Designing a minibinder for a Methylobacteriaceae DUF3572 protein

A proline in a loop, with an arginine beside it, marks one side of the site on this target, a DUF3572 domain-containing protein from Methylobacteriaceae. The rest of the site is largely helical and mixes nonpolar side chains with polar and charged ones.

Target sequence: MKGKFTGRHTGRGSNDTSHAENVALAAFNRLIAEPERLAGFLAVTGLRPDTIRQAAAQPGFYAAILDHVSSDEELLLAIAGEIGLDPAEIAAARARLSPEATFEP

The starting design is an 89-residue minibinder that faces the site mainly with helices 1 and 3.

Starting sequence: SKKEREKKLYKILMKVLSLINKGEISKAKEILKEIKKEPNGKEYLEDILNVIEFEYIMIKKQGQILNEKTKKILKNIEIVKELIKKLLQ

Co-folded model of the target and the binder:
């Protein structure tokens, strides 16, 4: 049995944020494993190669990853399946990380 | 001209990242050597290095979720990263 979410935790407090960041990292690692997915992410977010590491240090970076993934239903379903999560867990992580004010200038 | 440079850079990135993903290191090496010969080739190589170092860091943060494919990608990034550093010397 492949762990069909037999354990249930809702996560709260600082551990919820860490879990949400780990979800974002897992999704991002699947995103960057496909060159077209990575190029699309850079094009949509406007991140340039010369500034991407500085952007990743910003508090809203993980939210931007999940926003991008969630904006495309086919991408969302593919990445959720690849990392072994329900799309609802990705949506919950997105909501936890992005109450709105993340990449606002 | 900056817009044209960015379009060319993204095409090069897609190609190099695809070769890294497939483990075709010899082909990546040849492309990187050709890039070095171009006007502003050093800037292209620096940008590529920054992206693959970033990719490396992000994958490493996920240590407990790594599968065998991802582990191979990390090894390939290490090889190509060192190659670019040598080309930039």
């Amino acid at each position: 049995m492949k762990g069909k979410f037999t354990g249930r935790h809702t996560g709260r407090g600082s551990n919820d944020t860490s879990h949400a960041e780990n979800v974002a990292l897992a999704a991002f690692n699947r995103l960057i494993a496909e060159p077209e997915r990575l190029a699309g992410f850079l094009a949509v977010t406007g991140l340039r190669p010369d500034t991407i590491r500085q952007a990743a240090a910003q508090p809203g970076f993980y939210a931007a990853i999940l926003d991008h993934v969630s904006s495309d239903e086919e991408l969302l379903l593919a990445i959720a399946g690849e990392i072994g999560l329900d799309p609802a867990e990705i949506a919950a992580a997105r909501a936890r990380l992005s109450p709105e004010a993340t990449f606002e200038p | 001209s900056k817009k044209e440079r960015e379009k060319k850079l993204y095409k090069i990135l897609m190609k190099v990242l695809s070769l890294i993903n497939k483990g075709e290191i010899s082909k990546a090496k040849e492309i990187l050597k050709e890039i070095k010969k171009e006007p502003n080739g050093k800037e292209y190589l620096e940008d590529i290095l920054n992206v693959i170092e970033f990719e490396y860091i992000m994958i490493k943060k996920q240590g407990q979720i790594l599968n065998e494919k991802t582990k191979k990608i990390l090894k390939n990034i290490e090889i190509v990263k060192e190659l670019i550093k040598k080309l930039l010397q």

All structures and binding effects described here come from a structure prediction model, and none from an experiment. Each mutant is made from the baseline, the best design so far, and compared with it. Replacements are always in the binder, and target residues are marked as such.

What does L13V/M14L/Q62W do? On helix 1, L13 grazes target P49 and M14 rests against target E36 and A39. On helix 3, Q62 lies against target L25, A26 and N29.

Prediction: The mutant is a poorer predicted binder, and the model cannot place it with confidence. Tryptophan may be too bulky for position 62, but its effect cannot be separated from the others.

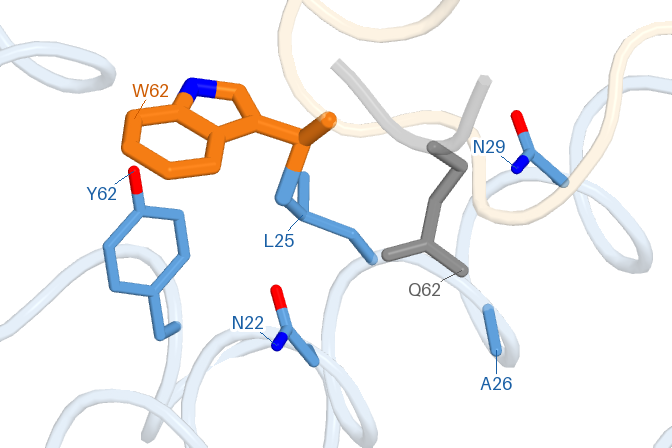
Q62W beside target L25, A26 and N29, with the old side chain gray, the new one orange and target residues blue. These views use one predicted model apiece and draw its polar contacts as dashes; some don't hold up in repeat predictions, and the text doesn't count them.

What happens with Q62A alone, which trims the same glutamine where it meets target L25, A26 and N29?

Prediction: Predicted binding is about unchanged, and the baseline stays. Alanine reaches only target L25. Elsewhere, binder Y10 loses a hydrogen bond to the backbone of target L47, and binder F54 loses contact with target R53. The glutamine seems dispensable in this setting.

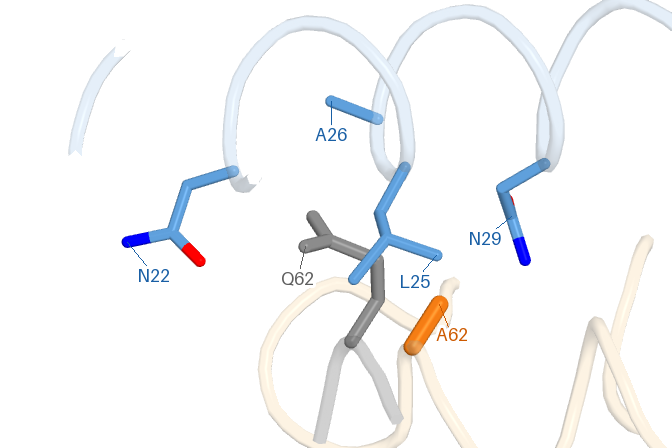
Q62A with target N22, L25, A26 and N29.

How does F54N fare? This helix 3 phenylalanine sits among target F28, I52, R53, A56 and F61.

Prediction: The calculation disfavors it and finds no reliable binding arrangement. A small polar amide is probably a poor substitute for a ring in this mostly nonpolar pocket.

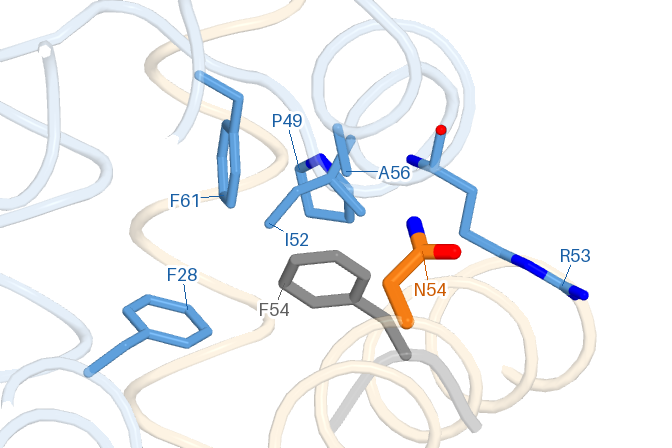
F54N, overlaid on the earlier design's pose, with target F28, I52, R53, A56 and F61.

K61, on helix 3, only brushes target L25 and Y62. What follows from K61V?

Prediction: The result is a predicted loss, with an uncertain placement. Such light contacts do not explain it, though valine's branched side chain generally suits a helix less well than lysine's does.

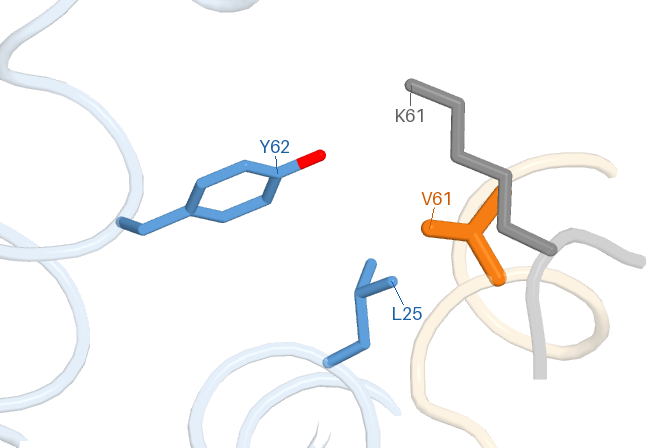
K61V, overlaid on the earlier design's pose, with target L25 and Y62.

What is the effect of I57A/K69I? I57 on helix 3 lightly touches target R53, while K69 on helix 4 lies near the like charge of target R30.

Prediction: This mutant is inferior by the score and has no dependable pose. Any relief of charge repulsion is apparently outweighed, but either replacement could be responsible.

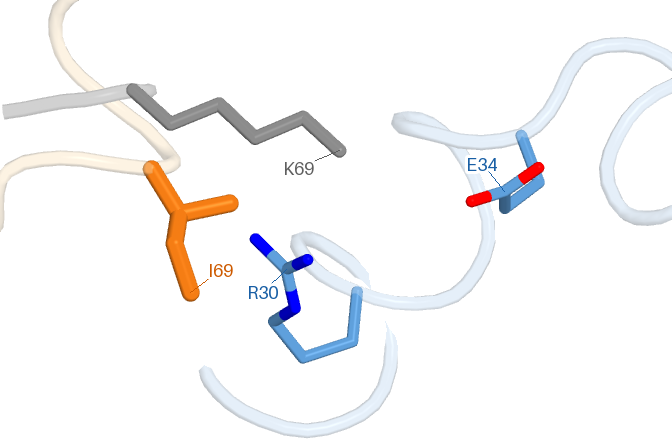
K69I, overlaid on the earlier design's pose, with target R30 and E34.

On helix 3, binder E53 forms a salt bridge with target R53, and F54 occupies the pocket lined by target F28. How does E53R/F54L compare?

Prediction: It is expected to be a weaker binder, and no convincing complex emerges. Arginine would set one positive charge against another, and leucine may fill the pocket less fully.

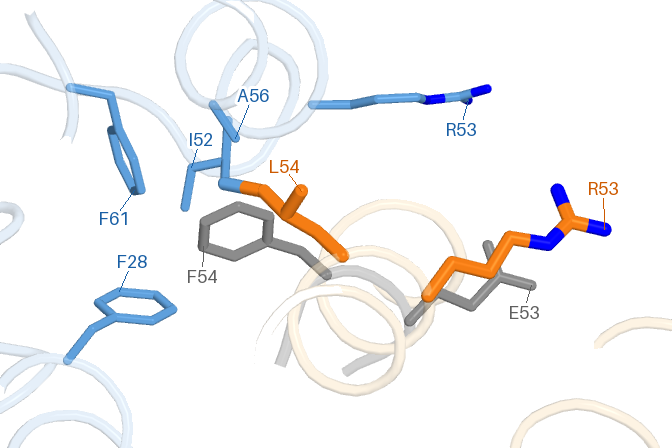
F54L and E53R with target F28, I52, R53, A56 and F61.

What about E53Y/F54L/I59F? Besides the same salt bridge and pocket, this alters I59 on helix 3, which contacts target N29 and I32 and hydrogen-bonds through its backbone to that asparagine.

Prediction: The combination is disfavored by the calculation, which leaves its position unresolved. Loss of the charge pair, a poorer pocket fit and crowding at position 59 are all plausible causes.

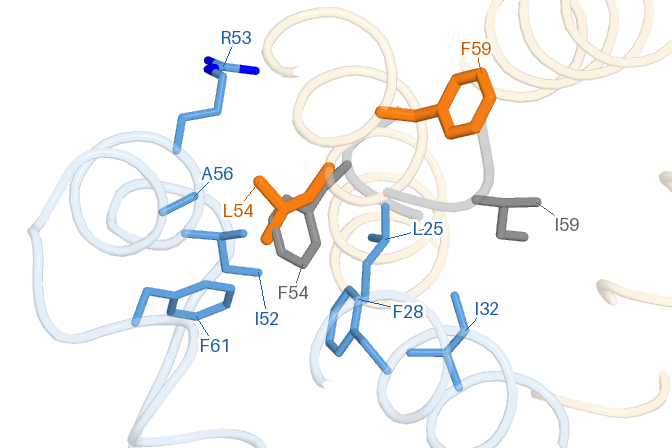
F54L and I59F with target F28, I32, I52 and F61.

F54Y adds a hydroxyl to the ring lying among target F28, I52, R53, A56 and F61. What does that do?

Prediction: It brings a predicted loss, and the binder is not docked reliably. The pocket may lack room or a hydrogen-bond partner for the hydroxyl. Together with F54N, this suggests a preference for a wholly nonpolar side chain.

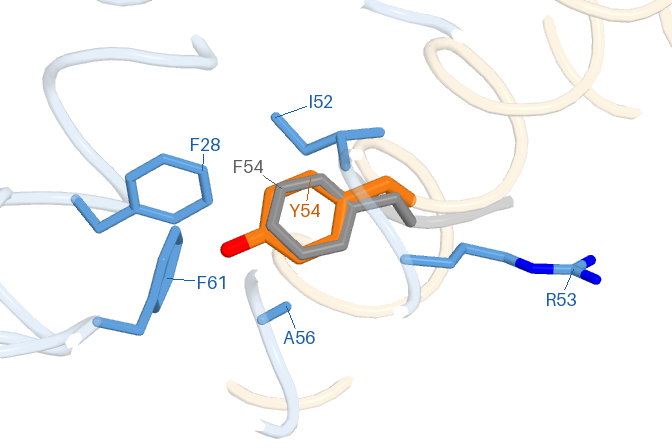
F54Y with target F28, I52, R53, A56 and F61.

N50, on helix 3, hydrogen-bonds to the backbone of target P49. What does N50Y do?

Prediction: The mutant is a better predicted binder and becomes the baseline. Tyrosine trades the hydrogen bond for packing against target P49 and D50, and the benefit may reflect how well aromatic rings stack on proline. Binder L17, M58 and I73 gain contacts with target A39, I32 and P35, respectively, while helix 1 gives up some with target P35, E36 and L38.

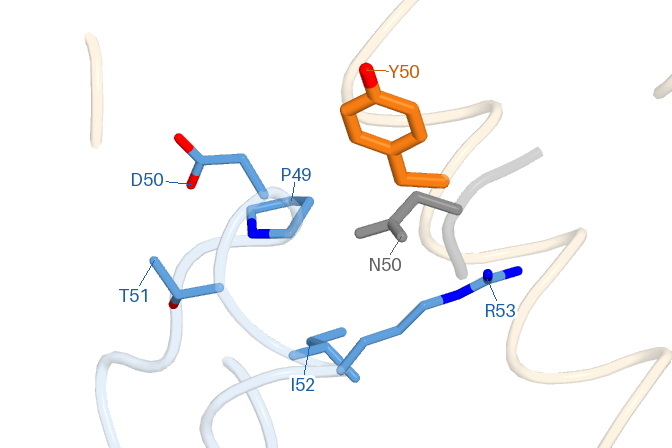
N50Y with target P49, D50, T51, I52 and R53.

How does E6R/M14V fare? Both positions are on helix 1, where E6 forms a salt bridge with target R48 and M14 now rests on target A39.

Prediction: A large predicted gain makes this the new baseline. The pose shifts, leaving binder V14 against target P35 and E36, while binder R6 just skims target G46 and R48. Hydrogen bonds form from binder N21 to the backbone of target A33 and from the backbone of binder M58 to target N29, and binder I57 settles against target R53. The shorter valine may let the helices seat better despite the lost salt bridge, although neither replacement is tested alone.

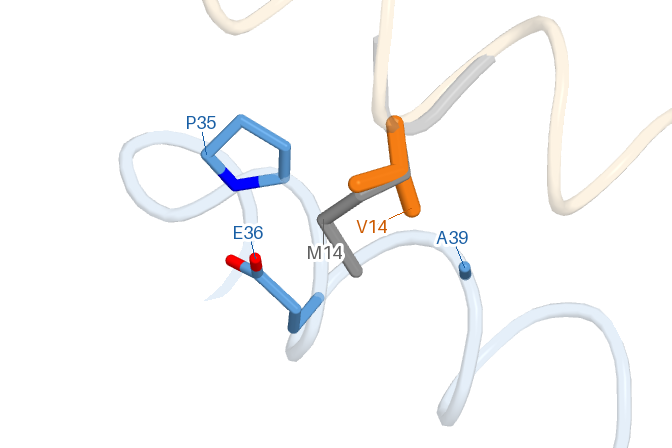
M14V, with the old binder overlaid on the new pose, beside target P35, E36 and A39.

What happens when N21L replaces the helix 1 asparagine that hydrogen-bonds to the backbone of target A33?

Prediction: The mutant is inferior by the score. Leucine contacts target P35, but the bond to target A33 disappears, as does the one between binder M58 and target N29. In this background, the new packing apparently does not repay those losses.

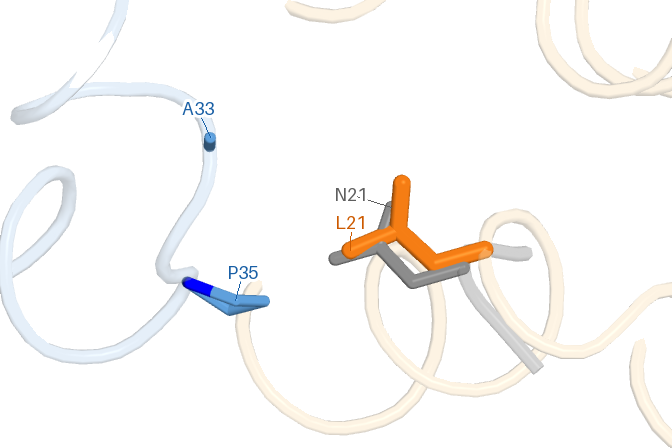
N21L with target A33 and P35.

L9 on helix 1 and D47 on helix 3 both lie against target P49, and L17 on helix 1 meets target P35. What comes of L9E/L17V/D47Q?

Prediction: It is expected to be a much weaker binder, with no trustworthy placement. Adding a charge and shortening a leucine may disturb packing around both prolines, though each replacement's share is unknown.

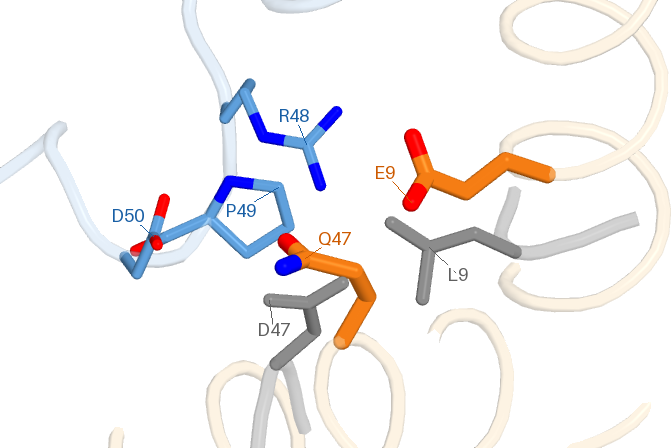
D47Q and L9E with target R48, P49 and D50.

How does N21L/Q62A compare? N21 bonds to the backbone of target A33, while Q62 now touches target L25 and hydrogen-bonds to target N29.

Prediction: The calculation strongly disfavors the pair. Binder L21 hardly reaches target A33, and binder A62 keeps only target L25. Binder F54 and I59 gain contacts with target F61 and I32, but target N29 loses its bonds to binder positions 58 and 62. Since N21L alone costs less, the glutamine appears to matter in this background.

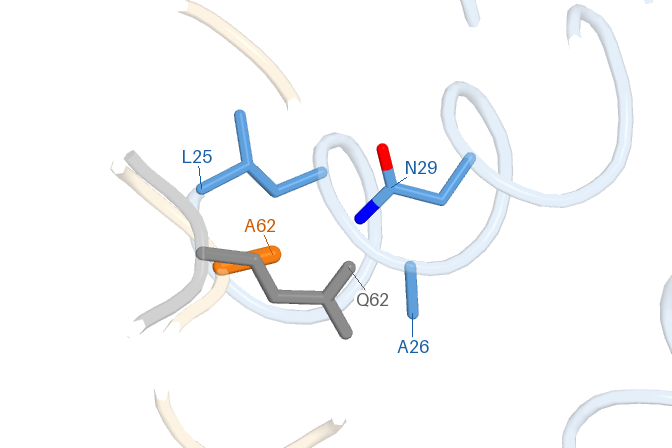
Q62A with target L25, A26 and N29.

What does R6H/L9Y/V14T do on helix 1? R6 grazes target G46 and R48, L9 contacts target P49, and V14 sits against target P35 and E36.

Prediction: The predicted loss is large, and the model settles on no clear pose. Threonine puts a hydroxyl where valine offers a methyl group, and tyrosine may crowd the loop; either could contribute.

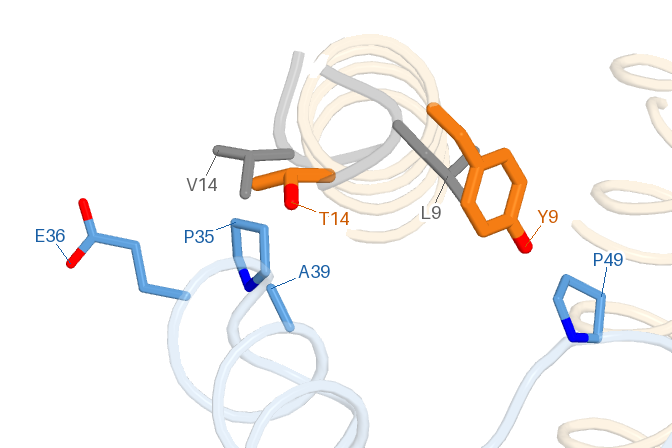
V14T and L9Y with target P35, E36, A39 and P49.

On helix 1, Y10 lies on target L42 and A43 and hydrogen-bonds to the backbone of the former, while L17 meets target P35. What is the effect of Y10V/L17V?

Prediction: This is a far poorer predicted binder, whose position is left in doubt. The valines may be too short to reach the target and may also weaken the helix.

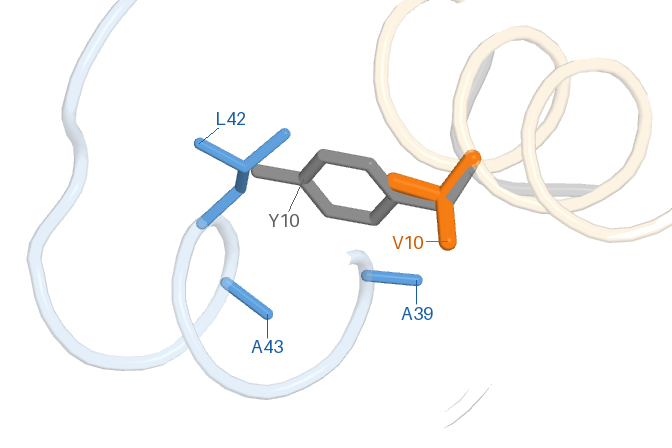
Y10V, overlaid on the earlier design's pose, with target A39, L42 and A43.

What about N21L/E53D/E55V? N21 bonds to the backbone of target A33, binder E53 pairs with target R53, and E55 on helix 3 lies against target I32.

Prediction: The mutant is favored by the calculation and is carried forward as the baseline. Binder L21 covers target A33 and P35, binder D53 keeps the salt bridge, and binder V55 rests on target I32. Binder F54 and I59 also pick up target F61 and I32. Valine plausibly suits a nonpolar neighbor better than glutamate does. Because N21L alone is a predicted loss, the gain seems to need one or both of its companions.

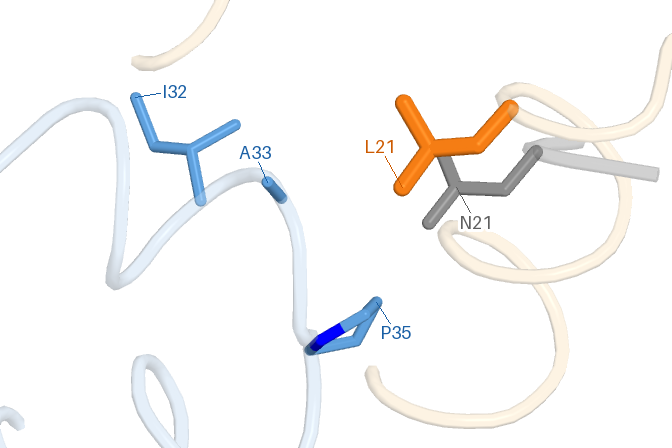
N21L with target I32, A33 and P35.

L9 now only brushes target P49, while binder K61 leans on target L25. How does L9K/K61Y fare?

Prediction: It is markedly inferior by the score and cannot be placed reliably. The light contact at position 9 explains little, although a charge there might disturb the binder's own packing, and tyrosine may fit poorly at position 61.

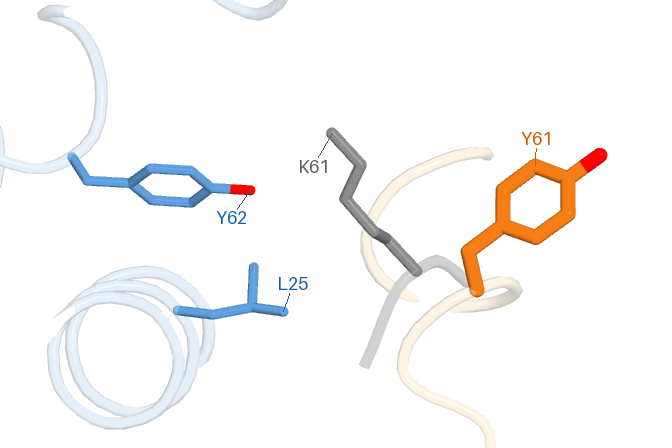
K61Y with target L25 and Y62.

What follows from Y10L/S18K/Q62A? Y10 covers target A39, L42 and A43 and bonds to that leucine's backbone, and S18 on helix 1 grazes target P35. Q62 contacts target L25, A26 and N29, hydrogen-bonding to the last.

Prediction: The calculation finds little difference, so the baseline stands. Binder L10 keeps the packing without the hydrogen bond, and binder A62 retains only target L25. Binder K18 meets target P35 and forms a salt bridge with target E36, while binder R6 contacts target G46 and bonds to the backbones of target L42 and L47. These additions may offset the losses.

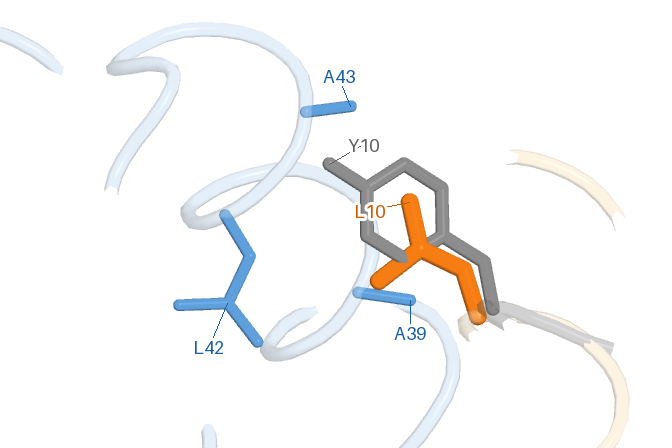
Y10L with target A39, L42 and A43.

What does Y10W/D47E do? It enlarges both Y10, which lies over target A39, L42 and A43, and D47, which touches target P49.

Prediction: A much weaker binder is expected, and no well-defined complex appears. One or both positions may lack room for a larger side chain.

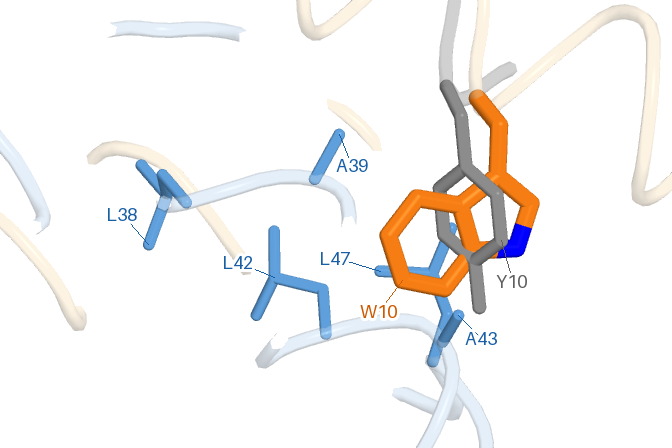
Y10W with target L38, A39, L42, A43 and L47.

The best design overall carries E6R/M14V/N21L/N50Y/E53D/E55V. It is a far better predicted binder than the starting design, and its interface is modelled with confidence.

Final sequence: SKKERRKKLYKILVKVLSLILKGEISKAKEILKEIKKEPNGKEYLEDILYVIDFVYIMIKKQGQILNEKTKKILKNIEIVKELIKKLLQ

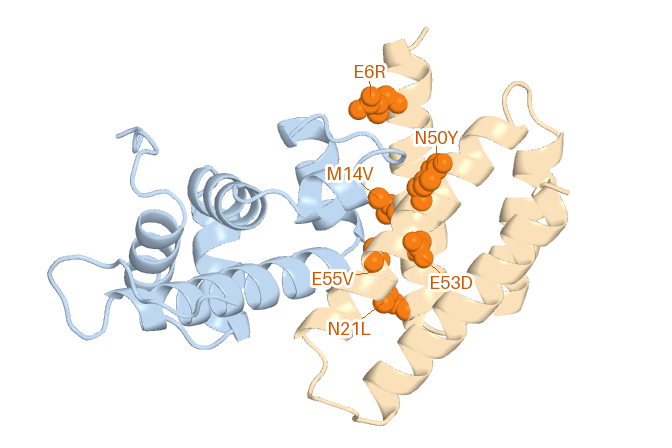
The whole final complex, with the target pale blue, the binder pale orange and side chains that differ from the start as orange spheres.

The predictions favor a binder whose helix 3 places phenylalanine at position 54 in the pocket of target F28, I52, R53, A56 and F61, and tyrosine at 50 against target P49, supported by binder D47 and V51. An acidic residue at 53 pairs with target R53, while nonpolar side chains at 55, 58 and 59 cover target L25, F28 and I32. Glutamine at 62 can bond to target N29, but its value depends on the background.

On helix 1, the favored design sets valine at 14 and leucines at 17 and 21 around target P35, with leucine at 21 favored only alongside the replacements at 53 and 55. Position 10 covers target A39, L42 and A43 with tyrosine, or with leucine in one combination.

The clearest things to avoid, by these predictions, are asparagine or tyrosine at binder position 54 and valine at 61. Evidence from combined replacements, which is less certain, also weighs against removing the negative charge at 53, putting valine or tryptophan at 10, shortening binder L17, and replacing binder L9 or D47.